Mutating a minibinder against UPF0223 protein H5S41_05740

The starting design was a 63-residue helical minibinder that lay against UPF0223 protein H5S41_05740 through its second and third helices. All structures and changes in binding described here came from computation, not measurement.

Target sequence: MNSQNYSYPLDPSWTTKEMEQVIAMFRAVEDAYEVGIDRSKILDCYRTFKQVVPSKAEEKQLGREFEKSSGYVLYQVVKAAQESSDKKIKMVGREND

Starting binder: SVEERLKEIDNMPSDSPKLDAVKQGFKNIIIDLAKKGELSDEVLAETMKKFFEVYNSFAKDLQ

Folding the sequences together gives this model.
């Protein structure tokens, strides 16, 4: 991973704590693709993330920005966690599926 | 100056692509605000303070 643009999308209006909470959401997204992660952890992070980013429009914009730099899709990870009955979520298809 | 602060971010040690992503996220804030003409000295100083706080917290969590 040597992408010059790999980045967490951050908003200058957020406090330090809010930035940490948003980064934690994107860390959960990374784990879902890279190693797998508990469904409950995704949902806990998402609840906290939505307190910082209650706007659906802003959530979609952040997800698009992160997808551009990482290839990871916030919407798909959250949807998988919400719709699955499995304890663990591991996203597939990121590599060469 | 903006250039000095961007260099300060680049000079922070990193052995992780996730730490690099934090550094790049803050550089993006600074660059975007500068392009919009919204980057006062006060906003830049506040942004740098947040960068060091987030970076140090994140680096500790990686250990």
């Amino acid at each position: 991973m040597n992408s010059q643009n790999y980045s967490y999308p951050l908003d200058p209006s957020w406090t330090t704590k809010e930035m940490e909470q948003v980064i934690a959401m994107f860390r959960a997204v990374e784990d879902a693709y890279e190693v797998g992660i508990d469904r409950s952890k995704i949902l806990d992070c998402y609840r906290t993330f939505k307190q910082v980013v209650p706007s659906k429009a802003e959530e979609k914009q952040l997800g698009r920005e992160f997808e551009k730099s990482s290839g990871y899709v916030l919407y798909q990870v959250v949807k998988a966690a919400q719709e699955s009955s499995d304890k663990k979520i591991k996203m597939v298809g990121r590599e060469n599926d | 100056s903006v250039e000095e602060r961007l260099k300060e971010i680049d000079n922070m040690p990193s052995d992780s692509p996730k730490l690099d992503a934090v550094k790049q996220g803050f550089k993006n804030i600074i660059i975007d605000l500068a392009k919009k003409g919204e980057l006062s000295d006060e906003v830049l100083a506040e942004t740098m303070k947040k960068f060091f706080e987030v970076y140090n917290s994140f680096a500790k969590d990686l250990q």

The binder's second helix followed a target loop, with Ala21 hydrogen-bonded backbone to backbone with the target's Tyr8. Binder Phe26 and Ile29 covered target Leu10, while Lys18 reached the target's Glu30 and Glu34. The third helix faced the target helix bearing Thr16, Met19, Glu20, Ile23 and Arg27. This design was the first baseline, and every mutation below was in the binder.

1. Arginine in place of Lys18 and glutamate in place of Phe58 made the binder bind better, by prediction. Arg18 lost a hydrogen bond to target Tyr6 but added Asp31 to the salt bridges with Glu30 and Glu34. Glu58 exchanged packing on target Tyr8 and Arg27 for a salt bridge to Arg27, which binder Asp61 also engaged. Better charge pairing was a plausible cause, and this variant became the baseline.

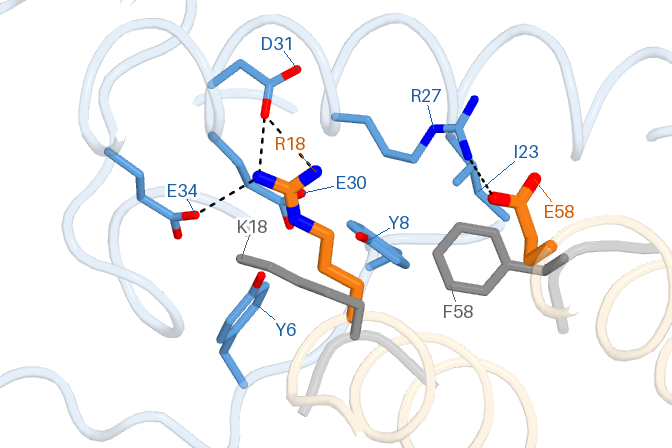
Arginine at 18 and glutamate at 58 near target Arg27, Glu30, Asp31 and Glu34, with old side chains gray, new ones orange and target residues blue. Dashes in these pictures mark polar contacts in a single prediction; the text counts only contacts that most of the models share.

2. When asparagine went in place of Arg18, leucine in place of Val22 and glutamate in place of Leu62, predicted affinity fell. Asn18 hydrogen-bonded to target Tyr8 but gave up the acidic cluster of Glu30, Asp31 and Glu34, a likely cost. Leu22 still touched Tyr8, and Glu62 gained a salt bridge to target Arg27 as Asp61 lost its own.

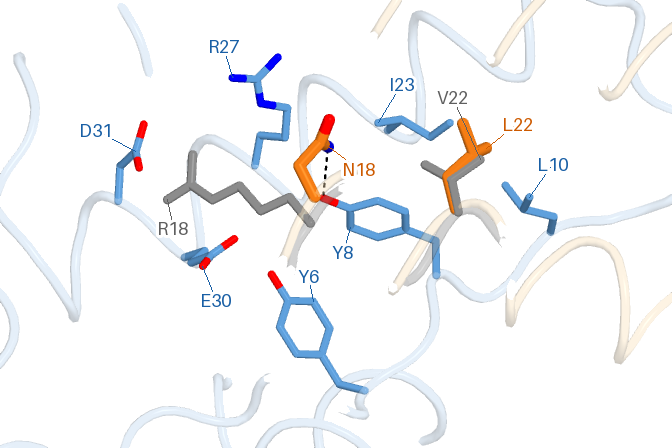
Asparagine at 18 and leucine at 22, with target Tyr8, Arg27, Glu30 and Asp31.

3. With leucine in place of Glu53, arginine in place of Ser57 and arginine in place of Lys60, the binder was expected to bind more avidly. Leu53 replaced a hydrogen bond to target Thr16 with packing, which suits threonine's methyl group. Arg57 lay along target Glu20 and formed a salt bridge with it, while Arg60 made no lasting contact. All three were carried into the new baseline.

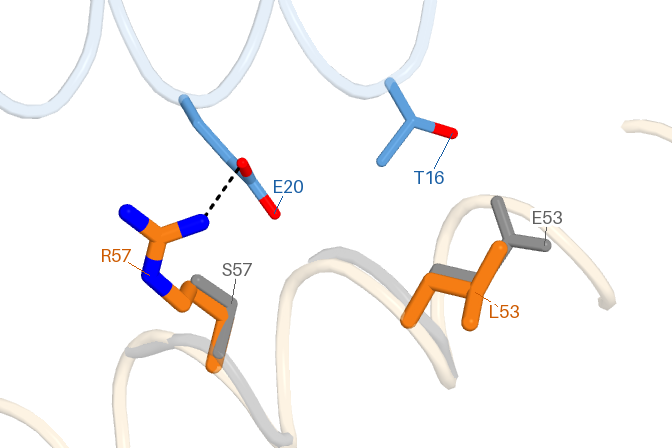
Leucine at 53 and arginine at 57, with target Thr16 and Glu20.

4. Relative to the baseline, proline in place of Ala21, tryptophan in place of Phe26 and methionine in place of Glu58 weakened the modelled association. Pro21 and Trp26 kept their predecessors' partners. Met58 could not form a salt bridge with target Arg27, and Arg18 lost its bridge to target Glu34, perhaps because bulkier residues shifted the fit.

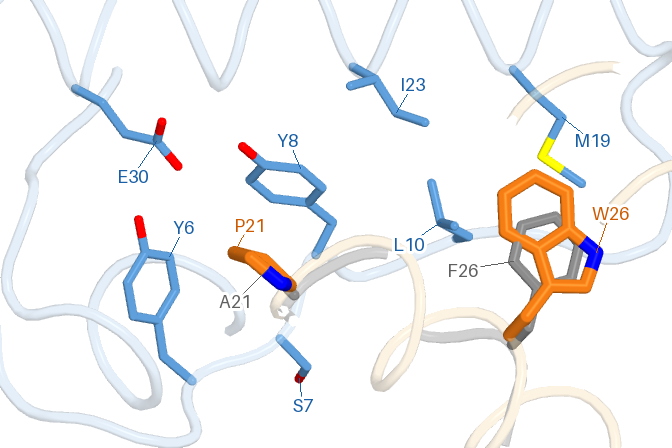
Proline at 21 and tryptophan at 26, with target Tyr6, Ser7, Tyr8, Leu10 and Met19.

5. Carrying methionine in place of Arg57 and isoleucine in place of Leu62, the binder was severely impaired in predicted binding. Met57 still lay against target Glu20 but offered its carboxylate no polar partner, and Ile62 no longer rested on target Arg27. Either change could have driven the drop.

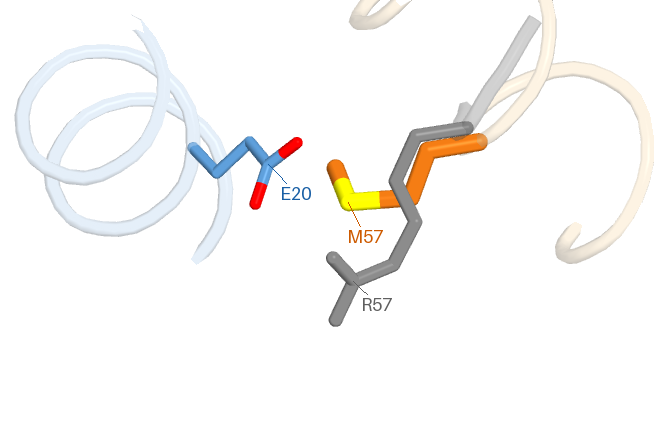
Methionine at 57 beside target Glu20.

6. In the presence of histidine in place of Asn28 and methionine in place of Leu53, computed binding appeared essentially unaffected. Position 28 only grazed target Ser7 with either side chain. Met53 covered target Thr16 as leucine had, suggesting some latitude among nonpolar residues there. The baseline stayed as it was.

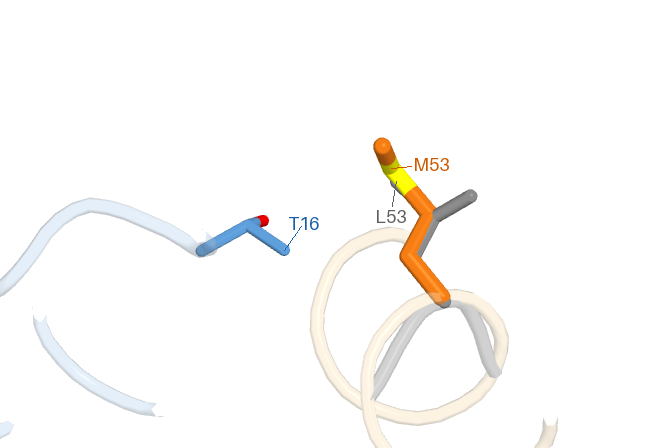
Methionine at 53 beside target Thr16.

7. Leucine in place of Ala21, aspartate in place of Gln24, tyrosine in place of Phe26 and glutamine in place of Asp61 made predicted binding far worse. Leu21 lost the backbone hydrogen bond to target Tyr8, probably because its bulk held the chains apart, and Asp24 hardly reached target Ser7. Tyr26 kept the same partners, while Gln61 reduced the salt bridge with target Arg27 to a hydrogen bond.

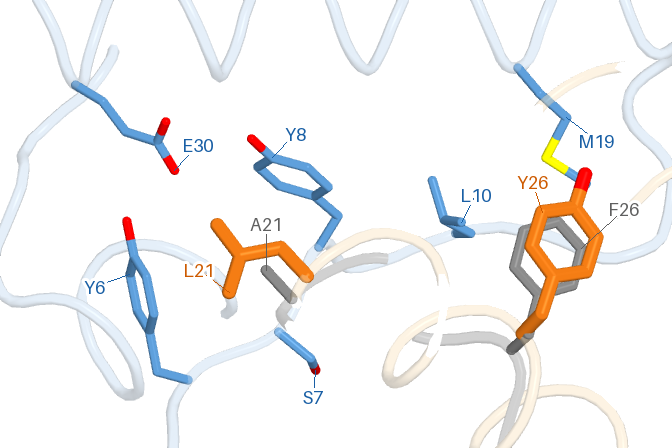
Leucine at 21 and tyrosine at 26, with target Tyr6, Tyr8, Leu10 and Met19.

8. When glutamate went in place of Arg18, glycine in place of Ala21, tryptophan in place of Leu53 and glutamate in place of Arg57, predicted affinity fell sharply. Glu18 and Glu57 put negative charge beside target Glu30 and Glu20, so attraction presumably turned to repulsion. Gly21 kept the backbone bond but lost alanine's packing on the target loop. Trp53 stayed on target Thr16.

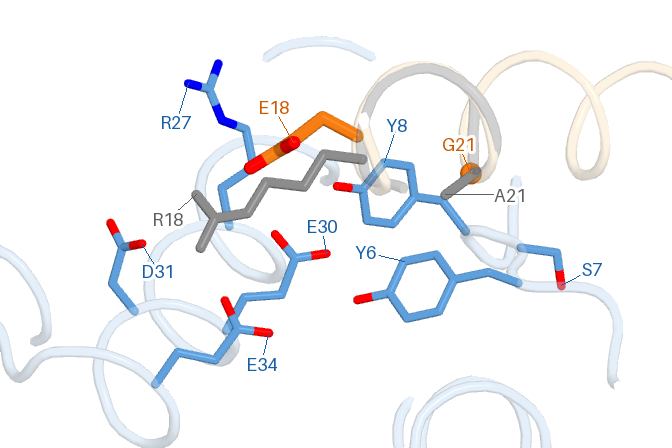
Glutamate at 18 and glycine at 21, with target Tyr8, Arg27, Glu30 and Glu34.

9. With alanine in place of Arg18, glutamate in place of Asp20 and valine in place of Ile29, the binder was expected to bind less avidly. Ala18, short and uncharged, lost the target's acidic cluster, which seemed the likeliest cause, and Asp61 let go of target Arg27. The binder's Glu20 only brushed target Asn5 and Tyr6, while Val29 remained on target Leu10 and Pro12.

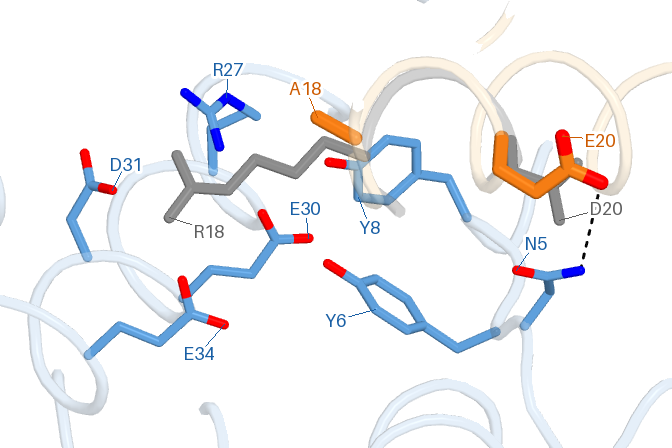
Alanine at 18 and glutamate at 20, with target Asn5, Tyr6, Arg27 and Glu30.

10. Relative to the baseline, valine in place of Ile29, phenylalanine in place of Leu53, glutamine in place of Arg57 and threonine in place of Asp61 scarcely altered the modelled association. Val29 and Phe53 preserved the existing packing. Gln57 and Thr61 still touched target Glu20 and Arg27, respectively, without salt bridges, so neither bridge looked indispensable. The baseline was retained.

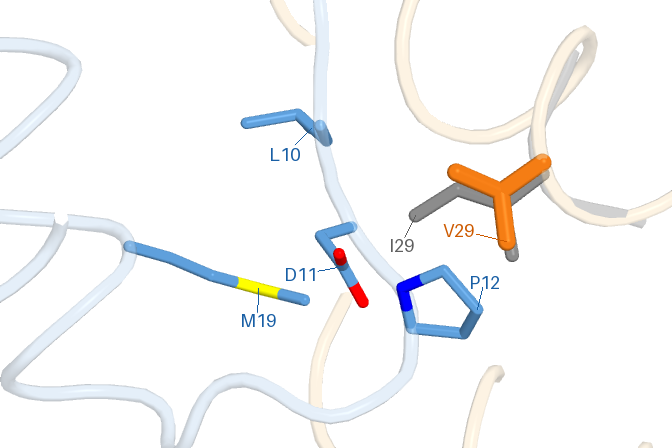
Valine at 29, with target Leu10, Pro12 and Met19.

11. Carrying aspartate in place of Ala21, methionine in place of Phe26 and alanine in place of Val54, the binder was greatly impaired in predicted binding. It could not be placed reliably on the target, so its contacts were unknown. Plausibly, a charge fitted badly against the loop around target Tyr8, and the other mutations eroded the packing on target Leu10 and Met19.

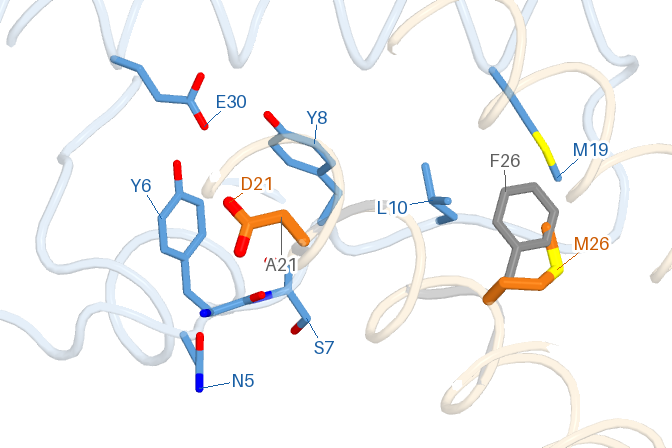
Aspartate at 21 and methionine at 26, laid onto the baseline's pose, with target Tyr8, Leu10 and Met19.

12. In the presence of glutamine in place of Arg18 and lysine in place of Glu58, computed binding appeared greatly diminished. Gln18 made no salt bridges to the target's acidic cluster. Lys58 brought positive charge close to target Arg27, which also lost its bridge to binder Asp61. Lost attraction and added repulsion probably compounded each other.

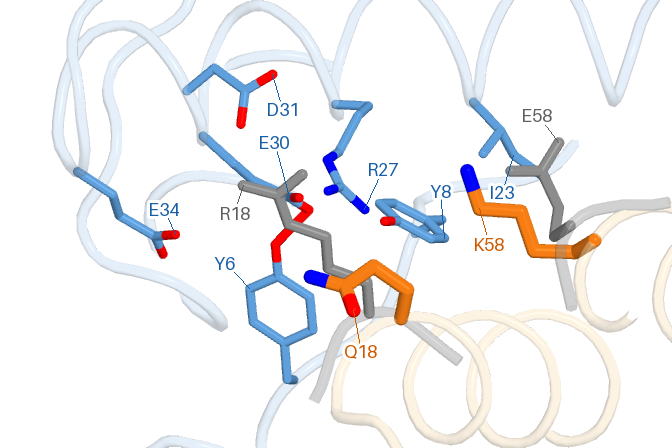
Glutamine at 18 and lysine at 58, with target Ile23, Arg27, Glu30 and Glu34.

13. Aspartate in place of Glu42, methionine in place of Lys49 and serine in place of Arg57 left predicted binding about the same. Positions 42 and 49 had no stable target contact before or after. Ser57 hydrogen-bonded to target Glu20, which suggested that a neutral polar partner could suffice and that methionine's nonpolar character may have mattered in variant 5. The baseline did not change.

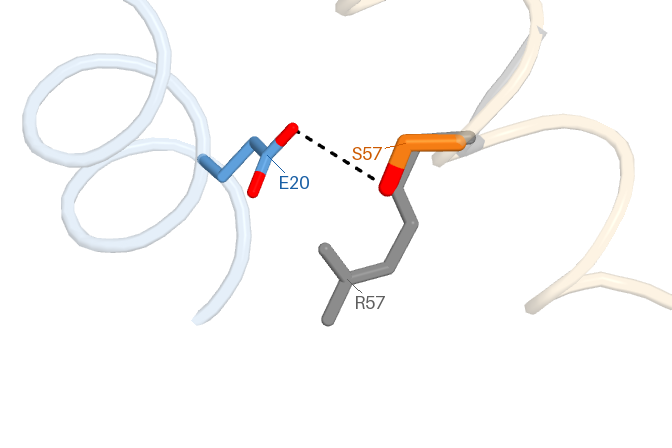
Serine at 57 beside target Glu20.

14. When tyrosine went in place of Arg18 and leucine in place of Val54, predicted affinity dropped steeply. Tyr18 touched target Arg27 and Glu30 and hydrogen-bonded to Asp31, but formed no salt bridges, and Asp61 lost its bridge too. Leu54 spread beyond target Met19 onto Thr16 and Glu20. The extra packing either failed to compensate or crowded the interface.

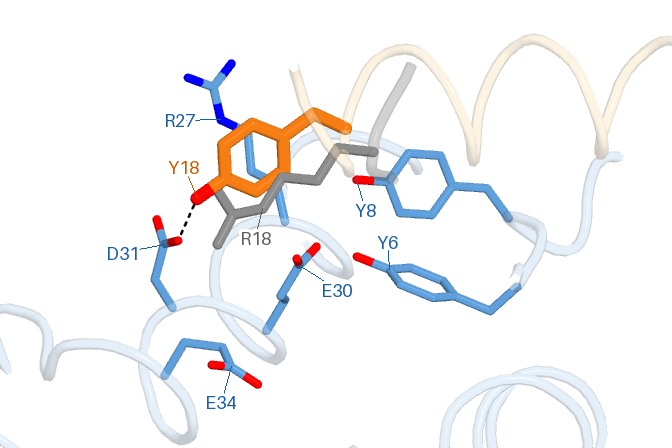
Tyrosine at 18, with target Arg27, Glu30, Asp31 and Glu34.

15. With histidine in place of Lys50 and methionine in place of Glu58, the binder was expected to bind less tightly. Lysine's long side chain had hydrogen-bonded to the backbone of target Pro12 and Trp14; the shorter histidine bonded to Thr16 instead. Met58 packed on target Tyr8 and Arg27 without a salt bridge. The lost backbone bonds were a plausible cost, though methionine may have contributed.

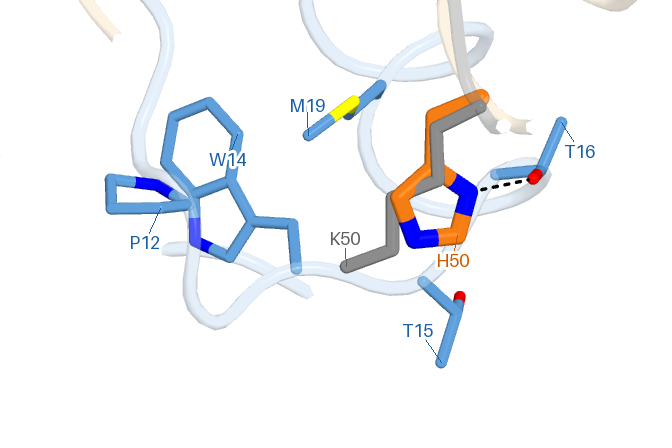
Histidine at 50, with target Pro12, Trp14, Thr15, Thr16 and Met19.

16. Relative to the baseline, serine in place of Pro17, asparagine in place of Leu53 and aspartate in place of Glu58 weakened the modelled association. Position 17 stayed peripheral, and Asn53 scarcely met target Thr16. Asp58 kept the bridge to target Arg27 but no longer reached Ile23, while Val54 lost target Met19 and Asp61 lost Arg27. Thinner packing along the third helix may have been responsible.

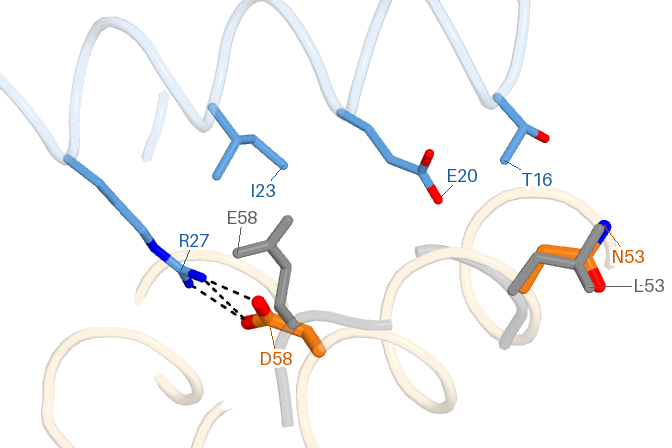
Aspartate at 58 and asparagine at 53, with target Thr16, Glu20, Ile23 and Arg27.

17. Carrying serine in place of Ala21, threonine in place of Val54, isoleucine in place of Arg57 and glycine in place of Asp61, the binder was heavily impaired in predicted binding. Ser21 kept alanine's contacts and added a hydrogen bond to the backbone of target Tyr6, so the damage perhaps lay elsewhere. Thr54 only skimmed target Met19, Ile57 set a nonpolar group against target Glu20, and both Gly61 and Leu62 were left out of contact with target Arg27.

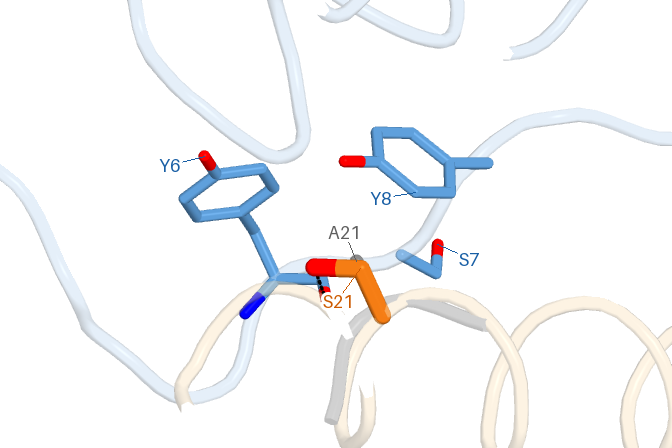
Serine at 21, with target Tyr6, Ser7 and Tyr8.

18. In the presence of lysine in place of Arg18, leucine in place of Glu46, phenylalanine in place of Tyr55 and valine in place of Glu58, computed binding appeared enhanced. Lys18 lost target Asp31 but kept the bridges to Glu30 and Glu34, without arginine's close approach to the like-charged target Arg27. Val58 gave up its salt bridge and barely reached target Ile23, while Leu46 and Phe55 made no lasting contact. Less repulsion may have helped, but the contacts did not clearly explain the gain. All four mutations were kept.

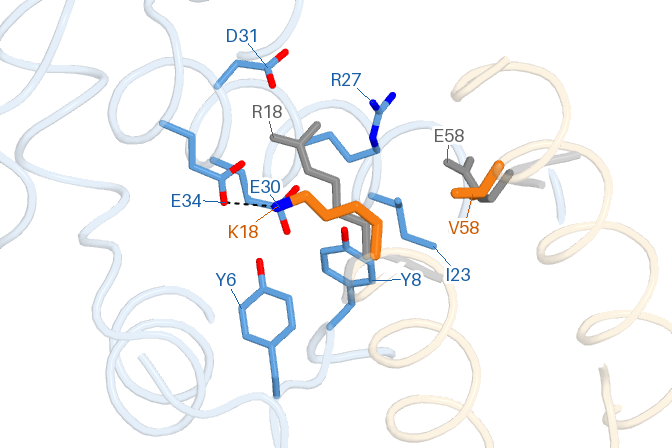
Lysine at 18 and valine at 58, with target Ile23, Arg27, Glu30 and Glu34.

Variant 18 was the best design overall, with a confidently modelled interface and far better predicted binding than the start. It differed from the start by Leu46, Leu53, Phe55, Arg57, Val58 and Arg60, position 18 having returned to lysine.

Final binder: SVEERLKEIDNMPSDSPKLDAVKQGFKNIIIDLAKKGELSDEVLALTMKKFFLVFNRVARDLQ

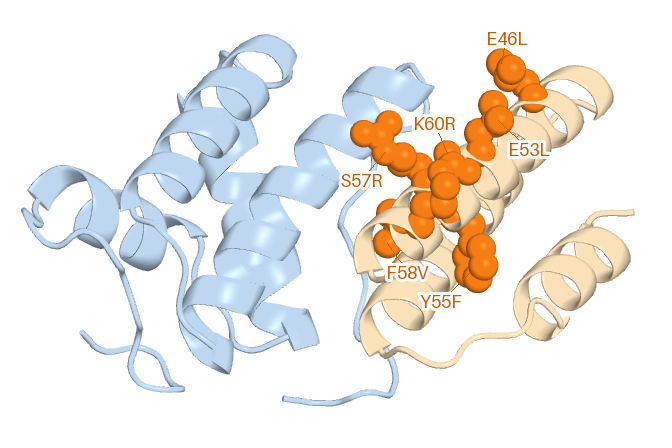
The final complex, with the target pale blue, the binder pale orange and side chains that differ from the start as orange spheres.

Because mutations came in groups, the preferences of this target are inferences. The predictions most consistently favored lysine or arginine at binder position 18, facing target Glu30 and Glu34; every variant without that charge fared worse. They also favored keeping Ala21 snug against the target's Tyr6 to Tyr8 loop, Phe26 on target Leu10 and Met19, Val54 on Met19, and Lys50 bonded to the backbone of Pro12 and Trp14. Isoleucine or valine served at 29, over target Leu10 and Pro12.

Along the rest of the third helix, the predictions favored leucine, methionine or phenylalanine at 53 against target Thr16, and arginine or a neutral polar residue at 57 beside target Glu20. Leu62 on target Arg27 was best left alone, while position 58 accepted glutamate or valine and needed no salt bridge. They argued against acids at 18 or 57, nonpolar residues at 57, bulk or charge at 21, and positive charge at 58 next to the target's Arg27.